Client: Which surface does this minibinder cover on its target, 7,8-dihydroneopterin aldolase from Bacteroidota?

Target: MPKVALEGMQFYAFHGLYPEEQTVGNHYQVDVYLDTKLEKDSDEVKPPADDISTTVNYETIYQICKLEMKKPVKLIETLAQQILKKIVAQYKDREPLELEGYHVEITTLLVRVSKFNPPLGGRVQRAFVEMSYKKK

Starting binder: SPPMTIKERIVWAYKMFLNVLANSKEVDPAFKNNLKMRAKDFKKELSQSNMSDEEKYEKFLAFLKKLRDELLAQ

Modelled complex:
């Protein structure tokens, strides 16, 4: 089953606990890694070859990350959780709408949010959190 | 450890801005140097003024916000 990833999505944003962070802003990076599978309603379903409907759309993942990064929060843990929840919601409870007989499922998801040069009083290149999801 | 003084927060805000500039890798180095020198000069100007530390802090953050907006407009 394929691993799909967007690494190095860079954003300039205004998250943080301190007024300095909220005013000056900072550089952030988001990395997203997914394992996917194509679920078929029956063994007789033949999904199309070379078709966007058989994979996760990178553009959708990027837009989710972009929108969440525009909404200031205090903790990067909150960012990672919000991004993870939005991505899961995009794919978890999709109705079998168009009678295609198949859909893409996310089996695992990892979201990493990095804050560069965190304000810790010493020299630290970055701090990050990872949040993960695994389909039961 | 003791809480940061207002003077220390001014220095910290300046250092944070320098790190933002350093990480803005697709921006013209001459433009970034211009912003850096303006921040440095204004910080020096404030340090030589008779304003309270609180007023210096507020003015410095407002100035950095202006420079941040110029950076984003690139």
């Amino acid at each position: 089953m394929p691993k799909v990833a967007l690494e190095g999505m860079q954003f300039y944003a205004f998250h943080g606990l301190y007024p300095e962070e909220q005013t000056v802003g900072n550089h952030y990076q988001v990395d997203v890694y997914l394992d996917t599978k194509l679920e078929k309603d029956s063994d007789e379903v033949k999904p199309p070859a070379d078709d966007i409907s058989t994979t996760v759309n990178y553009e959708t993942i990027y837009q989710i990350c972009k929108l969440e990064m525009k909404k200031p929060v205090k903790l990067i843990e909150t960012l990672a959780q919000q991004i993870l929840k939005k991505i899961v919601a995009q794919y978890k409870d999709r109705e079998p709408l168009e009678l295609e007989g198949y859909h893409v499922e996310i089996t695992t998801l990892l979201v990493r949010v990095s804050k560069f040069n965190p304000p810790l009083g010493g020299r630290v290149q970055r701090a990050f959190v990872e949040m993960s999801y695994k389909k039961k | 450890s003791p809480p940061m003084t207002i003077k220390e927060r001014i220095v910290w805000a300046y250092k944070m801005f320098l790190n933002v500039l350093a990480n803005s890798k697709e921006v013209d180095p001459a433009f970034k140097n211009n912003l850096k020198m303006r921040a440095k000069d204004f910080k020096k100007e404030l340090s030589q003024s008779n304003m309270s530390d609180e007023e210096k802090y507020e003015k410095f953050l407002a100035f950095l916000k202006k420079l941040r907006d110029e950076l984003l407009a690139q």

Consultant: Its first and third helices cover the target's Tyr12 to His27 stretch, including a short acidic helix, and a loop around Asn117. All structures and binding outcomes here are computed, not measured.

Client: Binder Met16 touches target Glu20 and Glu21, Phe17 touches Val24, and Arg68 meets Tyr12, Phe14 and Thr23. Does changing Met16 to Arg, Phe17 to Tyr and Arg68 to Leu hurt or help?

Consultant: Neither, in the prediction, so the start remains the running best. The binder shifts: Arg16 hydrogen-bonds to target Tyr12, Gly25 and His27, Tyr17 loses steady contact, and Leu68 meets Val24. Gains may offset losses.

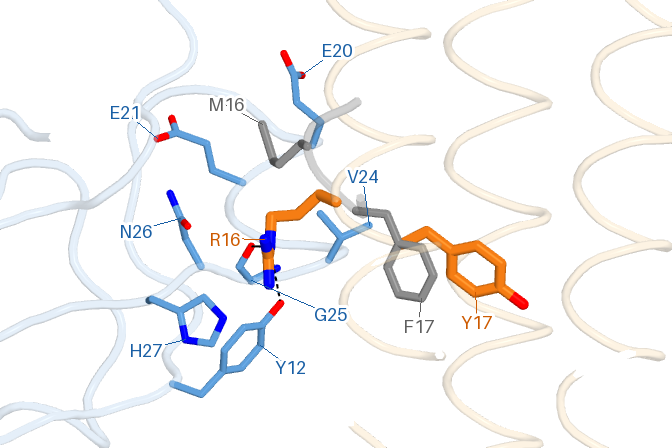
Met16 to Arg and Phe17 to Tyr near target Glu20, Val24 and His27, with old side chains gray, new ones orange and target residues blue. In every panel, a dashed line is a polar contact in that particular model; the text counts only contacts that most of the models share.

Client: Binder Trp12, Ala13 and Leu61 all touch target Glu20, Trp12 also reaching Tyr18 and Pro119. Will Trp12 to Asn, Ala13 to Arg and Leu61 to Tyr engage the target more strongly?

Consultant: No, far less strongly by prediction, with no reliable placement. Lost aromatic packing or crowding could be responsible.

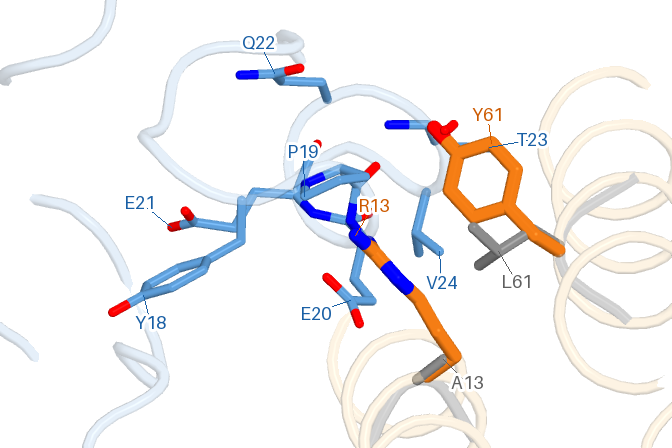
Ala13 to Arg and Leu61 to Tyr, overlaid on the earlier pose near target Glu20.

Client: Binder Arg9 forms a salt bridge with target Glu20, which Trp12 and Met16 also touch. Would Arg9 to Tyr, Trp12 to Phe and Met16 to Tyr strengthen the grip?

Consultant: No, the modelled grip weakens greatly. Phe12 keeps the old partners and Tyr16 adds more, but Tyr9 only grazes target Glu20. Losing the charge pair may outweigh the added packing.

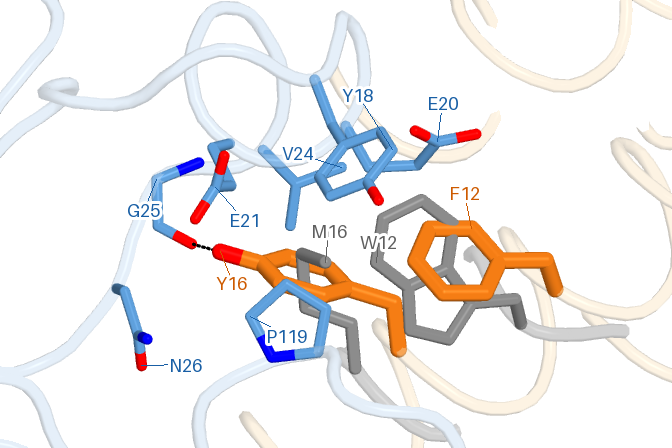
Met16 to Tyr and Trp12 to Phe beside target Tyr18, Glu20 and Pro119.

Client: Binder Arg68 lies against target Tyr12 and Phe14 and hydrogen-bonds to Thr23's backbone. Tell me plainly whether Arg68 to Trp helps or harms.

Consultant: It harms predicted binding severely. Trp68 keeps both aromatic neighbours but loses the hydrogen bond, and the binder shifts, perhaps to accommodate the rigid ring.

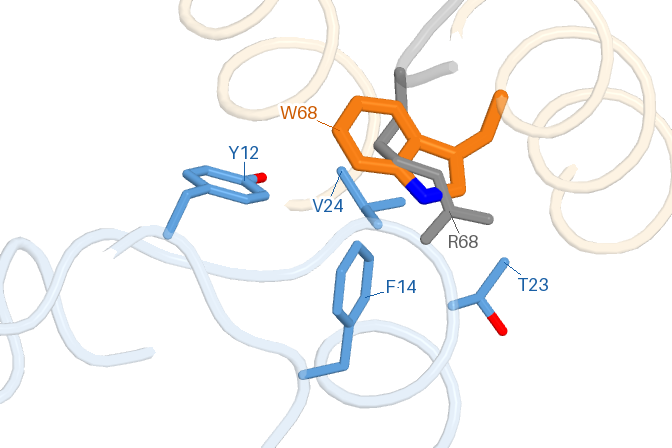
Arg68 to Trp beside target Tyr12, Phe14 and Thr23.

Client: Binder Leu72 rests on target Tyr12. What would you anticipate from Leu72 to Ser?

Consultant: A decline in computed binding. Ser72 makes no lasting contact, probably being too small and polar to cover that ring.

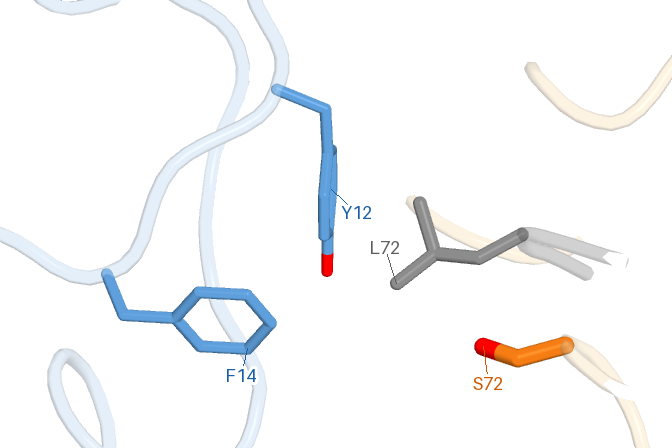
Leu72 to Ser near target Tyr12 and Phe14.

Client: Binder Leu61, Leu64 and Leu72 touch target Glu20, Val24 and Tyr12, respectively. Say whether Leu61 to Phe, Leu64 to Phe and Leu72 to Met hurt or help.

Consultant: They hurt predicted binding badly. Phe61 moves to target Pro19, Met72 to Phe14, and Phe64 only brushes the surface. The rings may be too bulky for this face of the third helix.

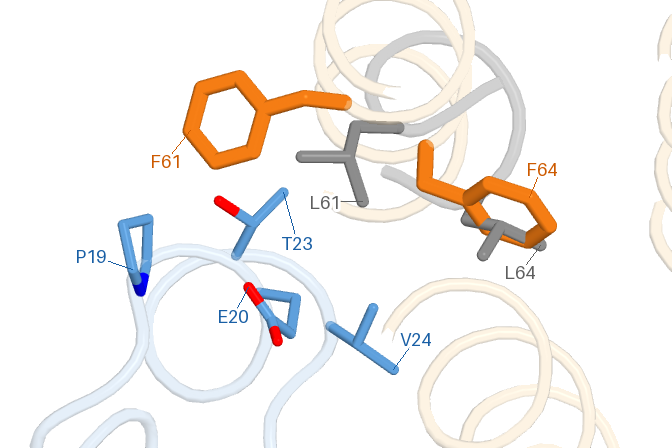
Leu61 to Phe and Leu64 to Phe near target Pro19, Glu20 and Val24.

Client: Binder Arg9 pairs with target Glu20, Val20 meets Tyr12 and His27, and Lys65 touches Thr23. Will Arg9 to Tyr, Val20 to Thr and Lys65 to Glu give stronger engagement?

Consultant: No, much weaker engagement is expected, and no dependable arrangement emerges. Removing positive charge near an acidic helix is a plausible cause.

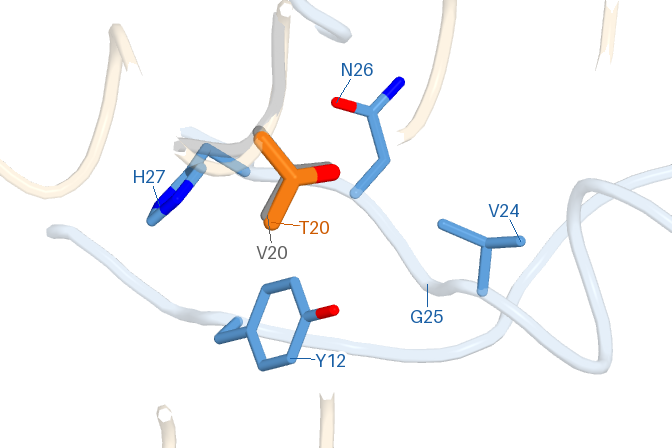
Val20 to Thr, overlaid on the earlier pose near target Tyr12 and His27.

Client: Back to binder Arg68, against target Tyr12, Phe14 and Thr23. Would Arg68 to Gln tighten the grip?

Consultant: No, it weakens the predicted grip. Gln68 keeps the backbone hydrogen bond but leaves both rings, suggesting that arginine's value lies in combining bonding with packing.

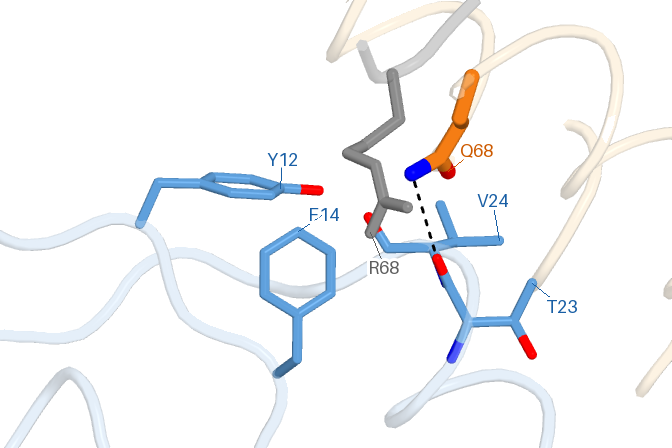
Arg68 to Gln near target Tyr12, Phe14 and Thr23.

Client: Binder Ala13 sits against target Glu20. Plainly, does Ala13 to Gly help or harm?

Consultant: It harms modelled binding. Gly13 scarcely reaches the target, and glycine's flexibility may also loosen the first helix.

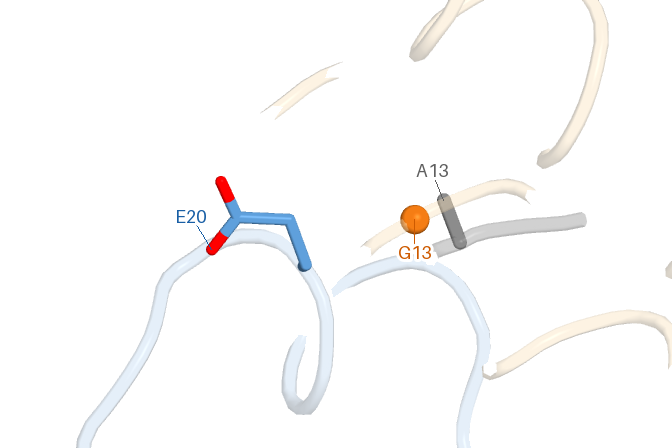
Ala13 to Gly beside target Glu20.

Client: Binder Ser24, in a loop, hydrogen-bonds to target His27. What would you expect from Ser24 to Asn?

Consultant: Essentially no predicted change, and the mutant isn't kept. Asn24 has no stable partner, so that bond may be dispensable, or offset by new contacts elsewhere.

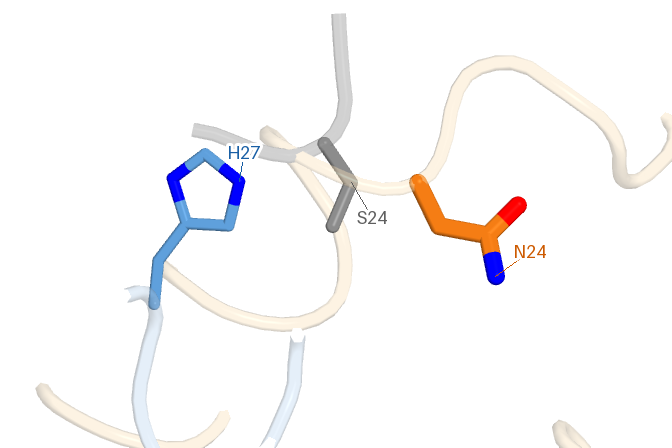
Ser24 to Asn near target His27.

Client: Again at binder Ala13, against target Glu20, say whether Ala13 to Gln hurts or helps.

Consultant: It hurts computed binding greatly. Gln13 still touches Glu20, but binder Phe17 loses target Val24, and binder Asn23 its bond to target Asn117. The longer side chain may wedge the surfaces apart.

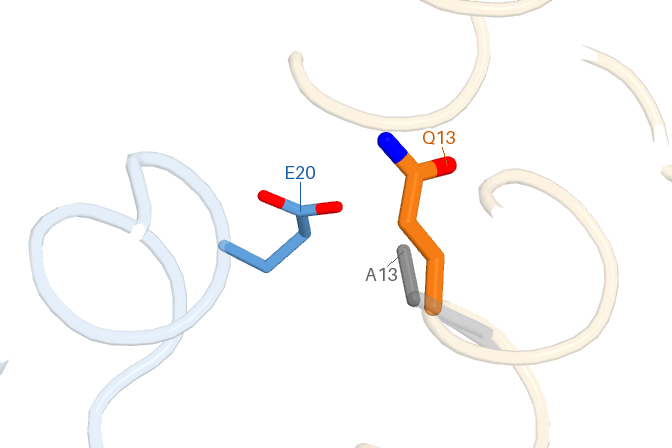
Ala13 to Gln beside target Glu20.

Client: Binder Met16 lies against target Glu20 and Glu21. Will Met16 to Leu let the binder engage more strongly?

Consultant: Yes, more strongly by prediction, making this the running best. Leu16 keeps both glutamates and adds target Pro119, while binder Arg68 gains target Val24. The branched hydrophobic side chain probably fits more snugly.

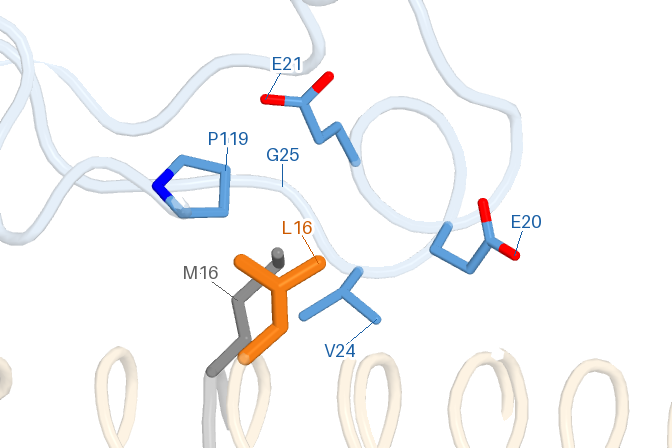
Met16 to Leu among target Glu20, Glu21 and Pro119.

Client: Binder Trp12 now touches target Tyr18, Glu20, Glu21 and Pro119. Binder Ala22 has no steady partner, and Leu61 meets target Glu20. Would Trp12 to Phe, Ala22 to Glu and Leu61 to Met strengthen the grip?

Consultant: Yes, predicted binding strengthens, and all three join the running best. Phe12 keeps those partners, Glu22 forms a salt bridge with target Arg123, and Met61 adds target Thr23. The charge pair may contribute, but no mutant isolates it.

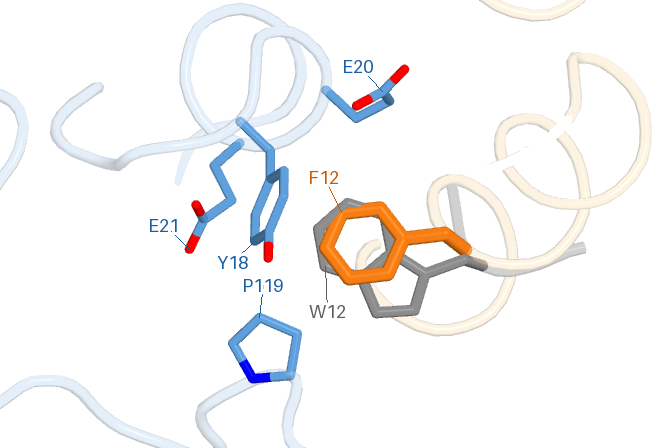
Trp12 to Phe among target Tyr18, Glu20, Glu21 and Pro119.

Client: Binder Ala13 touches target Glu20, Asn23 now touches target Phe116, and Gln48, on the second helix, lacks steady contact. Tell me whether Ala13 to Gly, Asn23 to Val and Gln48 to Ala help or harm.

Consultant: Neither, really, as modelled, so the running best stands. Val23 spreads across target His27, Phe116 and Asn117, possibly compensating for Gly13's faint contact.

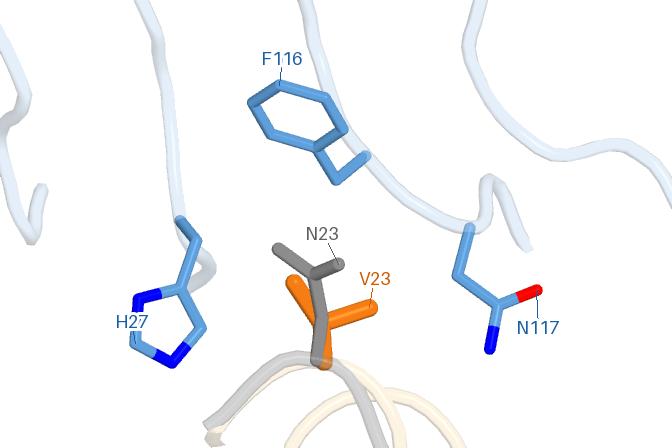
Asn23 to Val beside target His27, Phe116 and Asn117.

Client: Binder Arg9 and Glu22 pair with target Glu20 and Arg123, while Leu16 meets target Glu20, Glu21 and Pro119. What do you anticipate from Arg9 to Met, Leu16 to Gly and Glu22 to Lys?

Consultant: A steep predicted decline, without a trustworthy bound position. Removing both salt bridges and the leucine's packing is probably too much together.

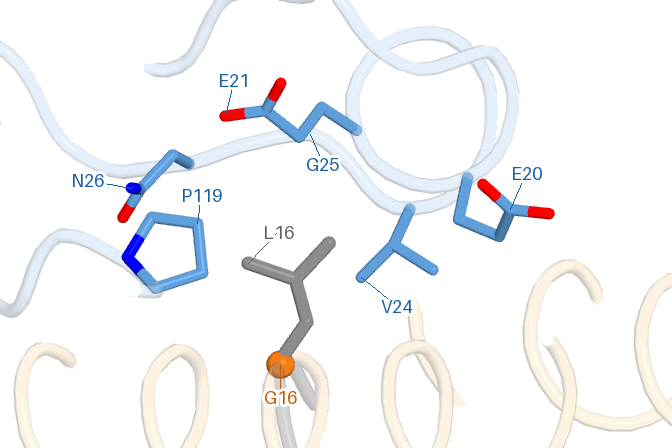
Leu16 to Gly, overlaid on the earlier pose near target Glu20, Glu21 and Pro119.

Client: Binder Met61 rests on target Glu20 and Thr23. Does Met61 to His hurt or help?

Consultant: It hurts predicted binding sharply. His61 hydrogen-bonds to Thr23 but leaves Glu20, and binder Phe12 loses target Glu21. A polar ring seems a poor substitute for a flexible hydrophobic chain.

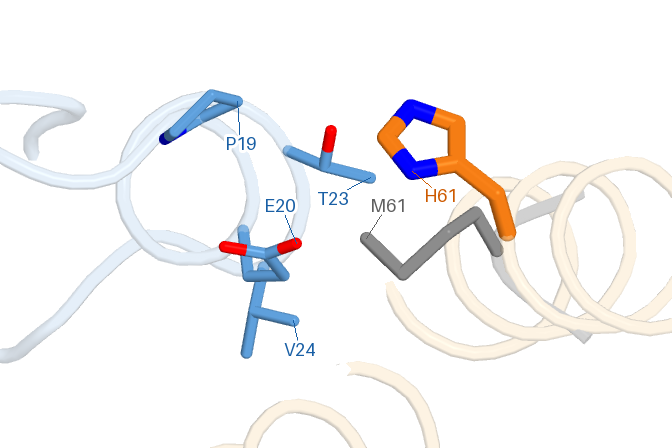
Met61 to His near target Glu20 and Thr23.

Client: Which design is best overall?

Consultant: The one combining Met16 to Leu with Trp12 to Phe, Ala22 to Glu and Leu61 to Met, predicted to bind far better than the start.

Final binder: SPPMTIKERIVFAYKLFLNVLENSKEVDPAFKNNLKMRAKDFKKELSQSNMSDEEKYEKFMAFLKKLRDELLAQ

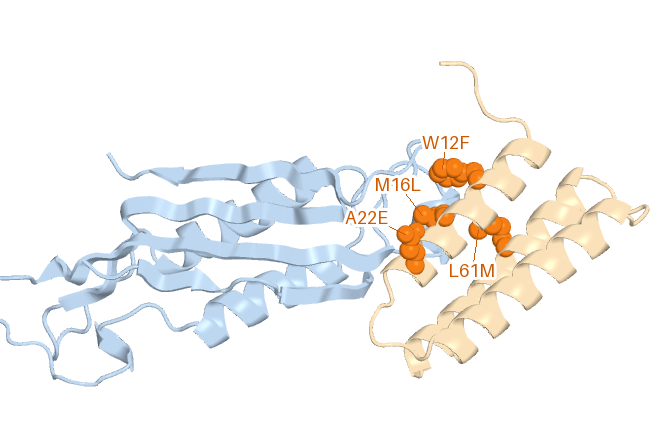
The final complex, with the target pale blue, the binder pale orange and mutated side chains as orange spheres.

Client: What does this target want from a binder?

Consultant: The predictions favor surrounding target Glu20 with binder Arg9's positive charge, Tyr57's hydrogen bond and close packing: an aromatic ring at 12, alanine at 13, leucine at 16, and methionine or leucine at 61. They also favor binder Arg68 and Leu72 against target Tyr12, and possibly an acid at binder position 22 facing target Arg123.

They argue against long side chains at binder position 13, rings at 61, tryptophan or glutamine at 68, and serine at 72. Replacing Arg9 also looks risky, though it only ever changes alongside other residues.